Side-chain preferences of an antibody Fv directed at an HTH cro/C1-type domain

An arginine projecting from a helix was the most distinctive residue of the site modelled on the target, an HTH cro/C1-type domain-containing protein. In the starting complex with a 229-residue antibody Fv, heavy-chain phenylalanines lay against this arginine while a heavy-chain aspartate paired with its charge. The structures and binding outcomes described here are all predictions, with no affinity measurements behind them.

Target sequence: MSKIIEDIRDDLAALHDAGAVGKVTLREFDSLCPPPVRDLDATDIRRLRESLNFSQPVFALHLHTTASTVRKWEQGQTRPTGPALKLLNLIADKGLQAIL

Starting Fv: VH: QVQLVQSGAEVKKPGASVKVSCKASGYTFTNGFINWVRQAPGQGLEWMGDIIPLSGKTQYDKKFQGRVTMTRDTSISTAYMELSRLRSDDTAVYYCARSRLSDYVGFSMDVWGQGTTVTVSS VL: DIQMTQSPSFLSASVGDRVTITCRASQGISKYLAWYQQKPEKAPKRLIYAASILQSGVPSRFSGSGSGTEFTLTISSLQPEDFATYYCQQTKGDHYTFGQGTKLEIK

This is the structural model for those sequences.
């Protein structure tokens, strides 16, 4: 499990312990973490960003990367790996709320 | 239960316009895409375009560019497709179909409306 | 534009037969391919996406394979309810295209 996902899980667990979120929310997050991380090509990344109504710079901020990196992904020059790829998969599977 | 429910059948004369509605329920309408696909009698499926409900951004197949307008009203979770300057060969069943973000690898269509028959007769 | 060609256009087979339908793309589309089943007077139903991932609720006798330009849909043991028309669809480009369809009749 990536460090980002573990940090999100820990935050949700802390919120649950404080009564701010329910057990159902925690179970839904856990049920999504086991699936294998899937590659995204340039078109997938662009359509995902557009479906969220983000500019490339804003999308980059949410992914903790740069606008230049997002632009290169969408041009097919490079592809996301590591934490960025896992975060993209989580957004695609659960929507933006899953990383907030 | 995820559902797309379309408006009823239409009969139009050549030169008129038709506007088909597609009401979504059972999911967050602004999450994903709405596609429009048509099928002439006895023929195959033909993709017309899609709309991103969150932004209203559209893309249209070249064949329909200039005649088709896709819109949505997020307050009632409804997408619309309008086709103008109708011809007899626009007689078809028109479908709306949802693509989910979780179905990446091209965002194919997991839920379809029941279809709306549009007949264009002289 | 990416053209999708299905073969055969028409197929007649008996209950219990293994049936294979082929779809060919005019250029490489990786795994960006879906299969749909359409019964008369009904909307299409997605069977398979990403070339090989079975849609939830679809019987395991359906399977998909292929990558790049050549793809197959296989029904391992044909059932009477499998009488339908089958379409492939590419989803790689900015606009999607369907194959022309394969009408499957149960003998």
């Amino acid at each position: 499990m990536s460090k980002i996902i573990e940090d999100i899980r820990d935050d949700l667990a802390a919120l649950h312990d404080a009564g701010a979120v329910g057990k159902v929310t925690l179970r839904e997050f856990d049920s999504l973490c086991p699936p294998p991380v899937r590659d995204l090509d340039a078109t997938d990344i662009r359509r995902l960003r557009e479906s969220l109504n983000f500019s490339q710079p804003v999308f980059a901020l949410h992914l903790h990367t740069t606008a230049s990196t997002v632009r290169k992904w969408e041009q097919g020059q490079t592809r996301p790996t590591g934490p960025a790829l896992k975060l993209l998969n989580l957004i695609a599977d659960k929507g933006l709320q899953a990383i907030l | 239960q995820v559902q797309l429910v379309q408006s009823g059948a239409e009969v139009k004369k050549p030169g008129a316009s038709v506007k088909v509605s597609c009401k979504a329920s059972g999911y967050t309408f602004t999450n994903g895409f709405i596609n429009w696909v048509r099928q002439a009698p006895g023929q195959g499926l033909e993709w017309m375009g899609d709309i991103i409900p969150l932004s209203g951004k559209t893309q249209y197949d070249k064949k329909f560019q200039g005649r088709v307008t896709m819109t949505r009203d997020t307050s009632i979770s409804t997408a619309y497709m309008e086709l103008s300057r109708l011809r007899s060969d626009d007689t078809a069943v028109y479908y709306c179909a949802r693509s989910r973000l979780s179905d990446y690898v091209g965002f194919s269509m997991d839920v379809w409306g029941q279809g709306t028959t549009v007949t264009v007769s002289s | 534009d990416i053209q999708m060609t299905q073969s055969p256009s028409f197929l007649s087979a008996s209950v219990g037969d293994r049936v294979t339908i082929t779809c060919r793309a005019s250029q490489g589309i990786s795994k960006y391919l879906a299969w749909y089943q359409q019964k008369p007077e009904k909307a299409p139903k997605r069977l398979i996406y990403a070339a090989s991932i079975l849609q939830s609720g679809v019987p395991s006798r359906f399977s998909g394979s292929g990558s790049g330009t050549e793809f197959t849909l296989t029904i391992s043991s044909l059932q009477p309810e499998d009488f339908a028309t089958y379409y492939c669809q590419q989803t790689k480009g900015d606009h999607y295209t369907f194959g022309q369809g394969t009408k499957l009749e149960i003998k």

Fv residues are labelled heavy or light and numbered sequentially along each chain, not by an antibody scheme. The arginine, target R47, shared a helical stretch with D44, R46, L48, E50 and S51. The site also took in the preceding loop, from target R38 to D41, and a helical patch around target N89 and A92. Each round tested one substitution against the parent, meaning the best design up to that point.

1. Heavy S102N lengthened a CDR-H3 serine whose backbone was hydrogen-bonded to the backbone of target A92. The variant ranked worse, and the starting design remained the parent. No reliable pose emerged, so the contacts of the asparagine were unknown. A backbone hydrogen bond needs the two main chains to come close, and a larger side chain may have hindered that approach or altered the shape of the loop.

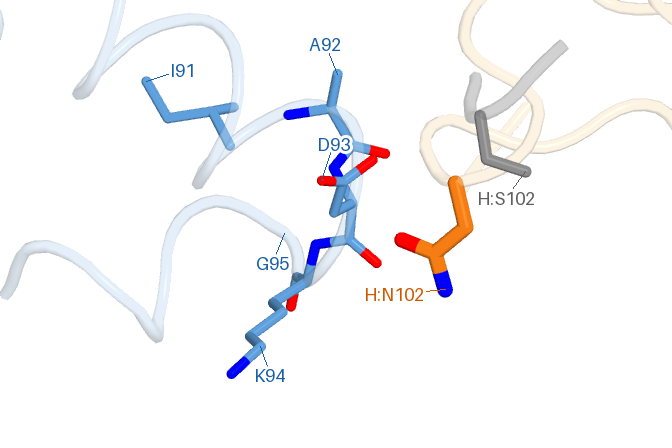
Heavy S102N, with the old side chain in gray, the new one in orange, and target I91, A92, D93, K94 and G95 in blue. Each close-up shows one of several predicted models, with close polar atoms joined by dashes; the text goes by what most predictions agree on, which may be fewer bonds.

2. Light Y96R put a positive charge in place of a CDR-L3 tyrosine that had no persistent contact with the target. The substitution was predicted to boost binding and was carried forward. The arginine found no lasting partner on the target either, and elsewhere heavy L101 lost its contact with target S51. These contacts did not explain the gain, although an indirect effect on the neighbouring loops was possible.

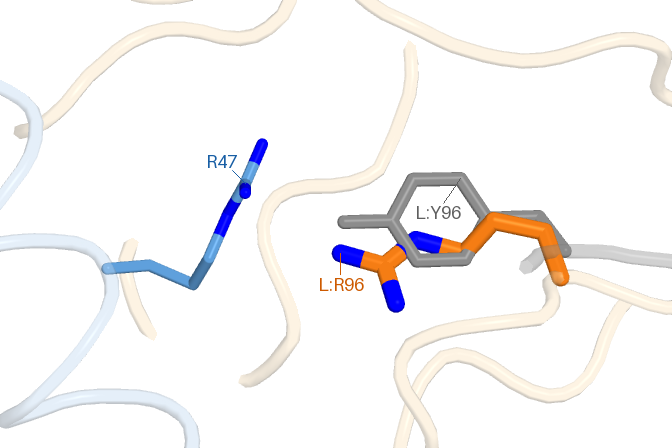
Light Y96R, shown with target R47.

3. Heavy I52V removed a single carbon from a CDR-H2 isoleucine that rested against target R47, E50 and S51 in the parent. A large predicted loss followed, and isoleucine was kept. The valine variant could not be placed on the target with confidence. Since both residues are hydrophobic and branched at the beta carbon, the likeliest difference was reach: isoleucine may have been just long enough to fill the space against the helix.

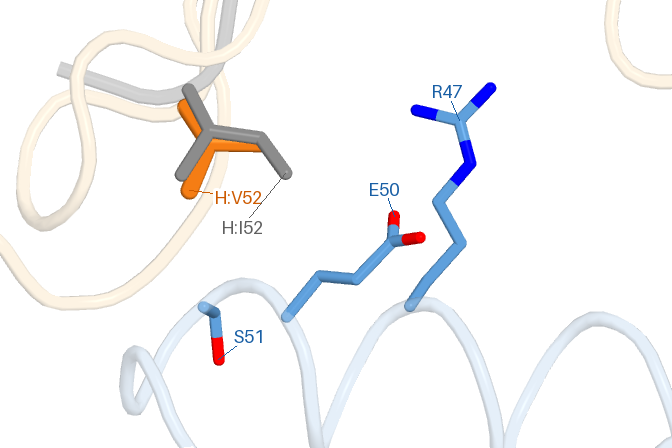
Heavy I52V beside target R47, E50 and S51.

4. Light K31N exchanged a CDR-L1 lysine, which did not consistently touch the target, for a shorter, neutral amide. This design outperformed the parent in silico and replaced it, so that light Y96R + K31N went forward. The asparagine likewise made no regular contact, leaving no direct explanation. It may have acted through the local charge or through the positioning of the adjacent light Y32.

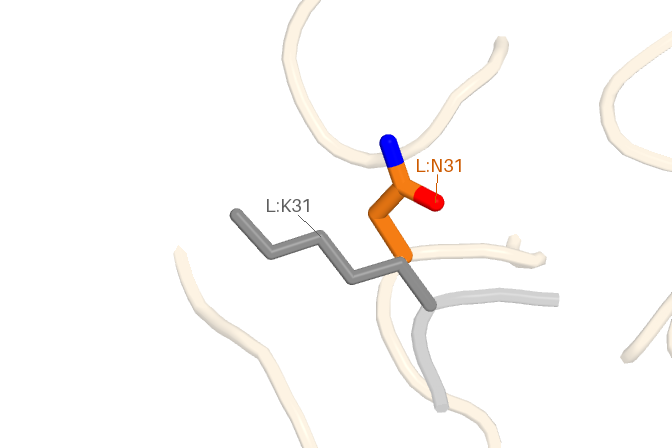
Light K31N, with no target residue near enough to be drawn.

5. Heavy Q59D introduced an acid at a CDR-H2 position where glutamine only grazed target R47. The predicted effect was negative, and the parent stood. Aspartate remained just as marginal and formed no salt bridge, while light R96 now lay close to the like charge of target R47. That repulsion may have contributed, as may the cost of bringing an unpaired carboxylate toward an arginine for which heavy D50 already supplied a partner.

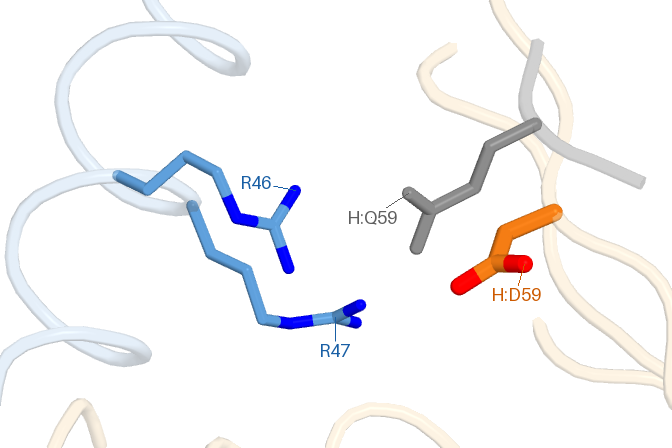
Heavy Q59D with target R46 and R47.

6. Heavy F107P replaced a CDR-H3 phenylalanine whose ring lay against target D44 and R47. The variant underperformed in silico and was set aside. Proline kept no stable contact with the target; in addition, heavy S55 came away from target N53, and light Y32 no longer packed against target D41. Removal of the aromatic surface was the simplest explanation, and the more distant losses suggested that the constrained proline backbone had also shifted the fit.

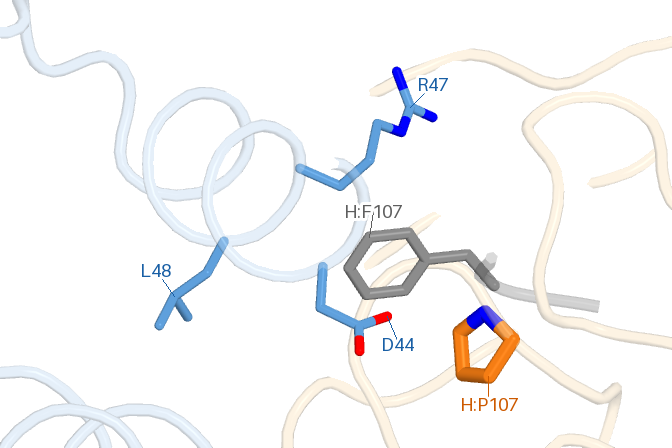
Heavy F107P alongside target D44, R47 and L48.

7. Heavy K57H altered a CDR-H2 lysine that ran along target E50 and formed a salt bridge with it. The change was predicted to diminish binding, so lysine stayed. Histidine made only glancing contact with the glutamate, and the salt bridge was gone. Being shorter and mostly uncharged at neutral pH, it probably offered neither the reach nor the charge that suited this acidic residue.

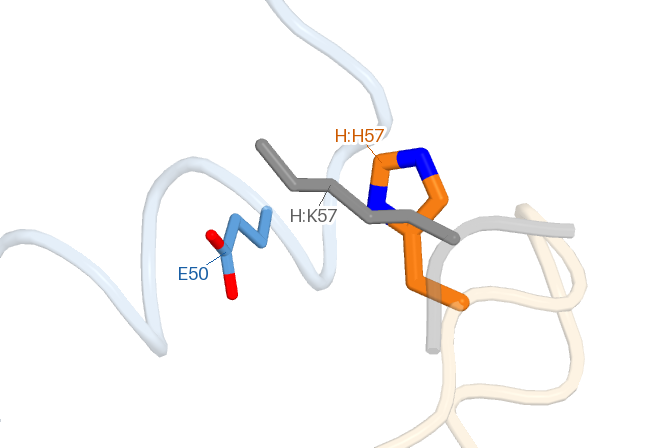
Heavy K57H and target E50.

8. Light Y32L placed an aliphatic side chain where a CDR-L1 tyrosine had leaned on target D41 and D44 and hydrogen-bonded to D44. It ranked far worse than the parent and was discarded. The modelling gave no trustworthy arrangement of the complex, so any reason rested on the parent structure. Tyrosine presents both a flat ring and a hydrogen-bond donor, whereas leucine has neither and would plausibly be a poor neighbour for carboxylates.

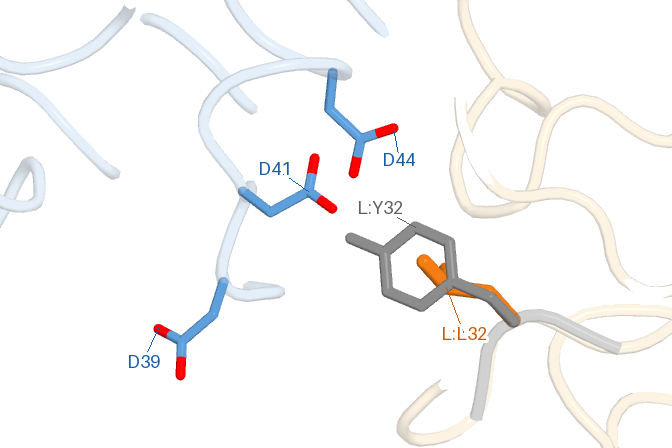
Light Y32L, with the variant laid onto the pose of the parent, near target D39, D41 and D44.

9. Heavy S102W brought a bulky indole to the serine position that shared a backbone hydrogen bond with target A92. The predicted effect was strongly negative, and serine was retained. Tryptophan nevertheless preserved that bond and added packing against target A92, D93 and K94, while light R96 again approached target R47. More contact therefore did not mean a better rank. Taken with the asparagine of round 1, the result suggested a preference for a small residue, perhaps because bulk here disturbed the seating of the loop.

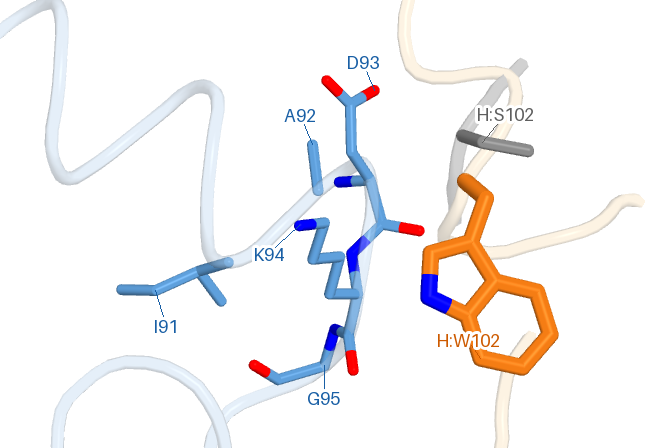
Heavy S102W, with the parent laid onto the new pose, beside target I91, A92, D93, K94 and G95.

10. Light D94Q neutralised and lengthened a CDR-L3 aspartate that formed a salt bridge with target R46. The outcome was a predicted loss, which left the parent unchanged. Glutamine had no enduring contact with the target. An amide can accept a hydrogen bond from arginine, but charge attraction was apparently what had held this pair together.

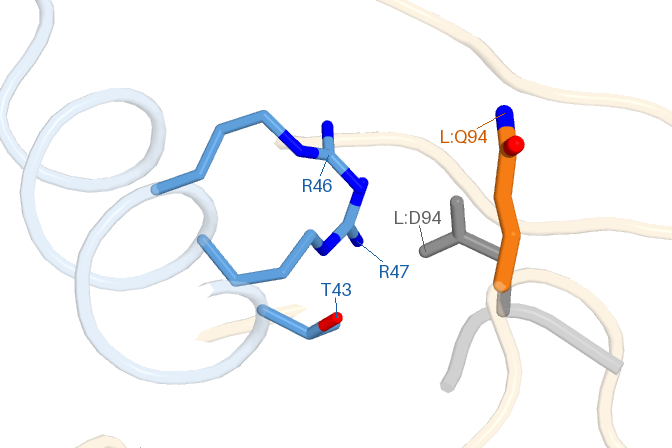
Light D94Q with target T43, R46 and R47.

11. Heavy K57N put a short, neutral amide in place of the lysine paired with target E50. The design ranked worse and was not kept. Asparagine failed to engage the target in any sustained way. Both histidine and asparagine had now given up the salt bridge and fallen behind, which supported the inference that this position needed length and positive charge beyond simple polarity.

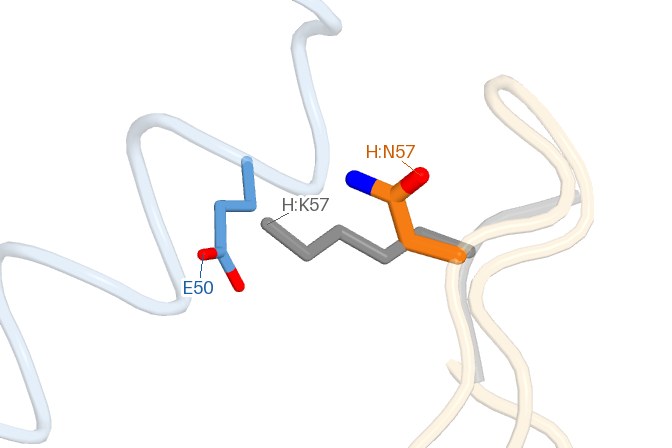
Heavy K57N, shown with target E50.

12. Heavy L101W enlarged a CDR-H3 leucine that nestled against target L48, S51 and A92 in the parent. The substitution was predicted to diminish binding sharply, and leucine remained. No dependable pose was obtained for the variant. Leucine had occupied a space between two helical segments of the target, and a broad, rigid indole was probably too large for it.

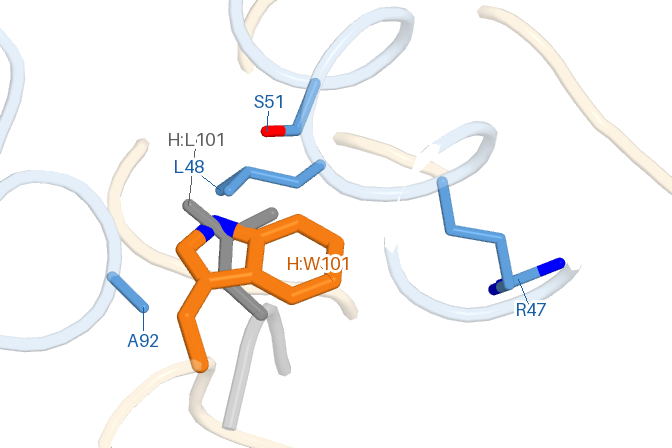
Heavy L101W among target R47, L48, S51 and A92.

13. Heavy Y104F removed the hydroxyl from a CDR-H3 tyrosine that hydrogen-bonded to target R38 and N89 and lay against target R38, L40, D44 and A92. The result was a predicted gain, and the variant became the parent, with both light-chain substitutions retained. Phenylalanine gave up those hydrogen bonds and the D44 contact, and packed against target R38, L40, N89 and A92. The ring thus seemed to be the useful part. A hydroxyl must shed water to enter an interface, and its hydrogen bonds here may not have repaid that cost.

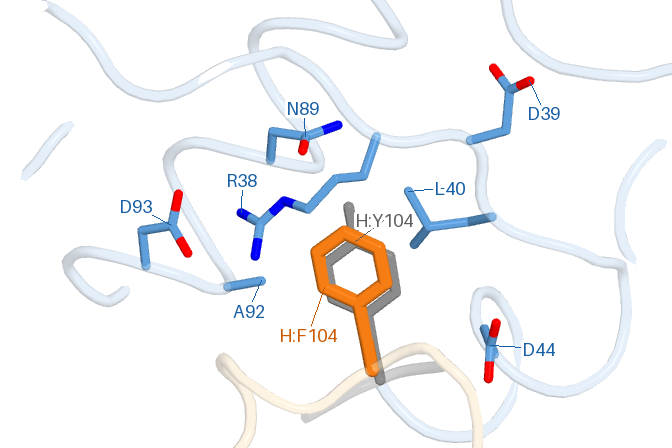
Heavy Y104F with target R38, D39, L40, D44, N89, A92 and D93.

14. Heavy L101Y introduced a phenol ring at the leucine that touched target L48 and A92 in the new parent. The variant underperformed by a wide margin in silico and was dropped. Tyrosine kept those contacts and added both packing and a hydrogen bond with target S51, so the contacts alone did not account for the loss. Because tryptophan had also ranked far worse, a large aromatic group may have fitted here only at the price of strain.

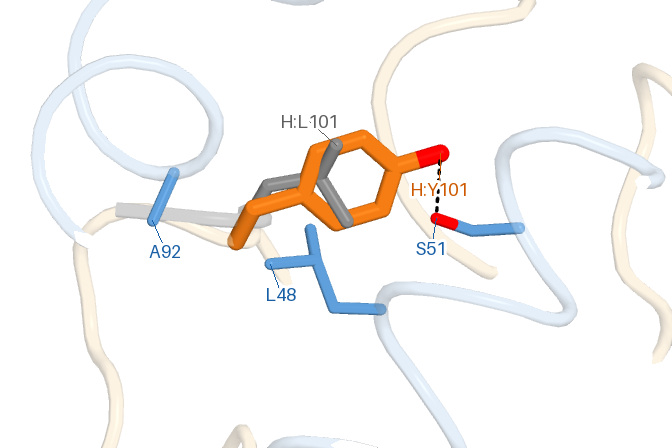
Heavy L101Y beside target L48, S51 and A92.

15. Heavy F107Y added a hydroxyl to the phenylalanine lying against target D44 and R47. It ranked worse, and the parent was kept. Tyrosine maintained that packing and hydrogen-bonded to the backbone of target D44, but light R96 once more came near target R47. Repulsion between the arginines, or the cost of burying the hydroxyl, may have outweighed the new bond. Together with the proline result, this pointed to a preference for a nonpolar aromatic ring.

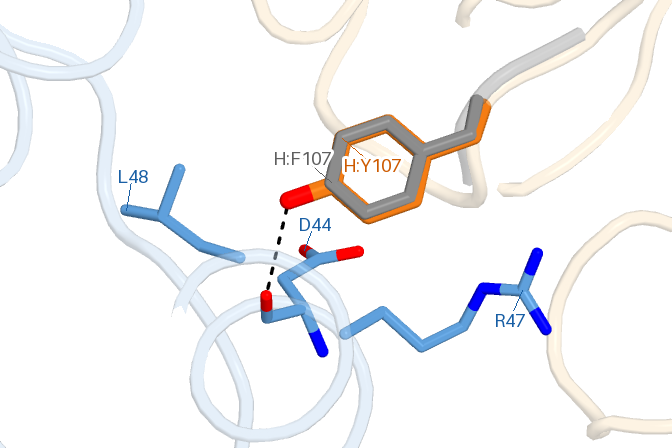
Heavy F107Y alongside target D44, R47 and L48.

The best design overall was that of round 13, light Y96R + light K31N + heavy Y104F. It ranked far better than the starting Fv, and its interface was predicted with moderate confidence.

Final Fv: VH: QVQLVQSGAEVKKPGASVKVSCKASGYTFTNGFINWVRQAPGQGLEWMGDIIPLSGKTQYDKKFQGRVTMTRDTSISTAYMELSRLRSDDTAVYYCARSRLSDFVGFSMDVWGQGTTVTVSS VL: DIQMTQSPSFLSASVGDRVTITCRASQGISNYLAWYQQKPEKAPKRLIYAASILQSGVPSRFSGSGSGTEFTLTISSLQPEDFATYYCQQTKGDHRTFGQGTKLEIK

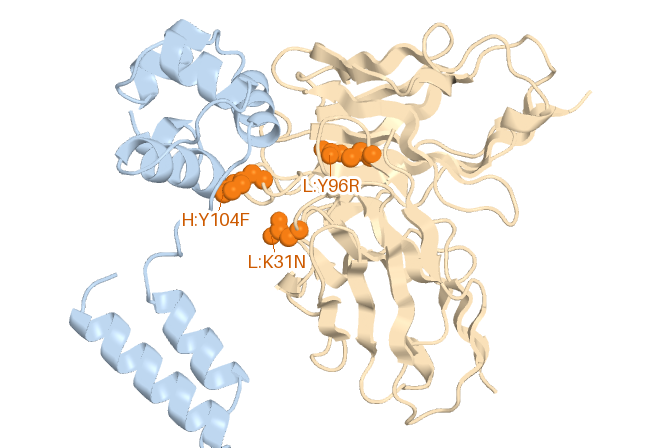
The whole final complex, with the target in pale blue, the Fv in pale orange and the side chains that differ from the start as orange spheres.

The predictions favoured a binder with closely sized nonpolar side chains at the centre of the site. These were isoleucine at heavy 52 against target E50 and S51, leucine at heavy 101 between target L48 and A92, and phenylalanine at both heavy 104, against target R38, L40, N89 and A92, and heavy 107, against target D44 and R47. A small serine was preferred at heavy 102, which in the final model made backbone-mediated hydrogen bonds with target A92 and R38. Heavy F33, D50, L54, S55 and G106 also belonged to the interface, but they were never varied and their preferences remained untested.

Around this centre, the predictions favoured complementary polar groups: heavy K57 for target E50, light D94 for target R46, and the ring and hydroxyl of light Y32 for target D41 and D44. Light K92 also paired with target D41, though it was not tested. Light N31 and R96 brought predicted gains without steady contacts and so offered no transferable rule; light R96 also came close to target R47 in several lower-ranked variants.

On the computed evidence, the changes to avoid were shortening heavy I52, enlarging heavy L101 or S102, removing the ring of heavy F107 or light Y32, placing a hydroxyl on the ring at heavy 104 or 107, putting aspartate at heavy 59, and neutralising the salt bridges of heavy K57 or light D94. Against this target, the predictions favoured a close fit and existing charge pairs over added bulk or added side-chain hydrogen bonds.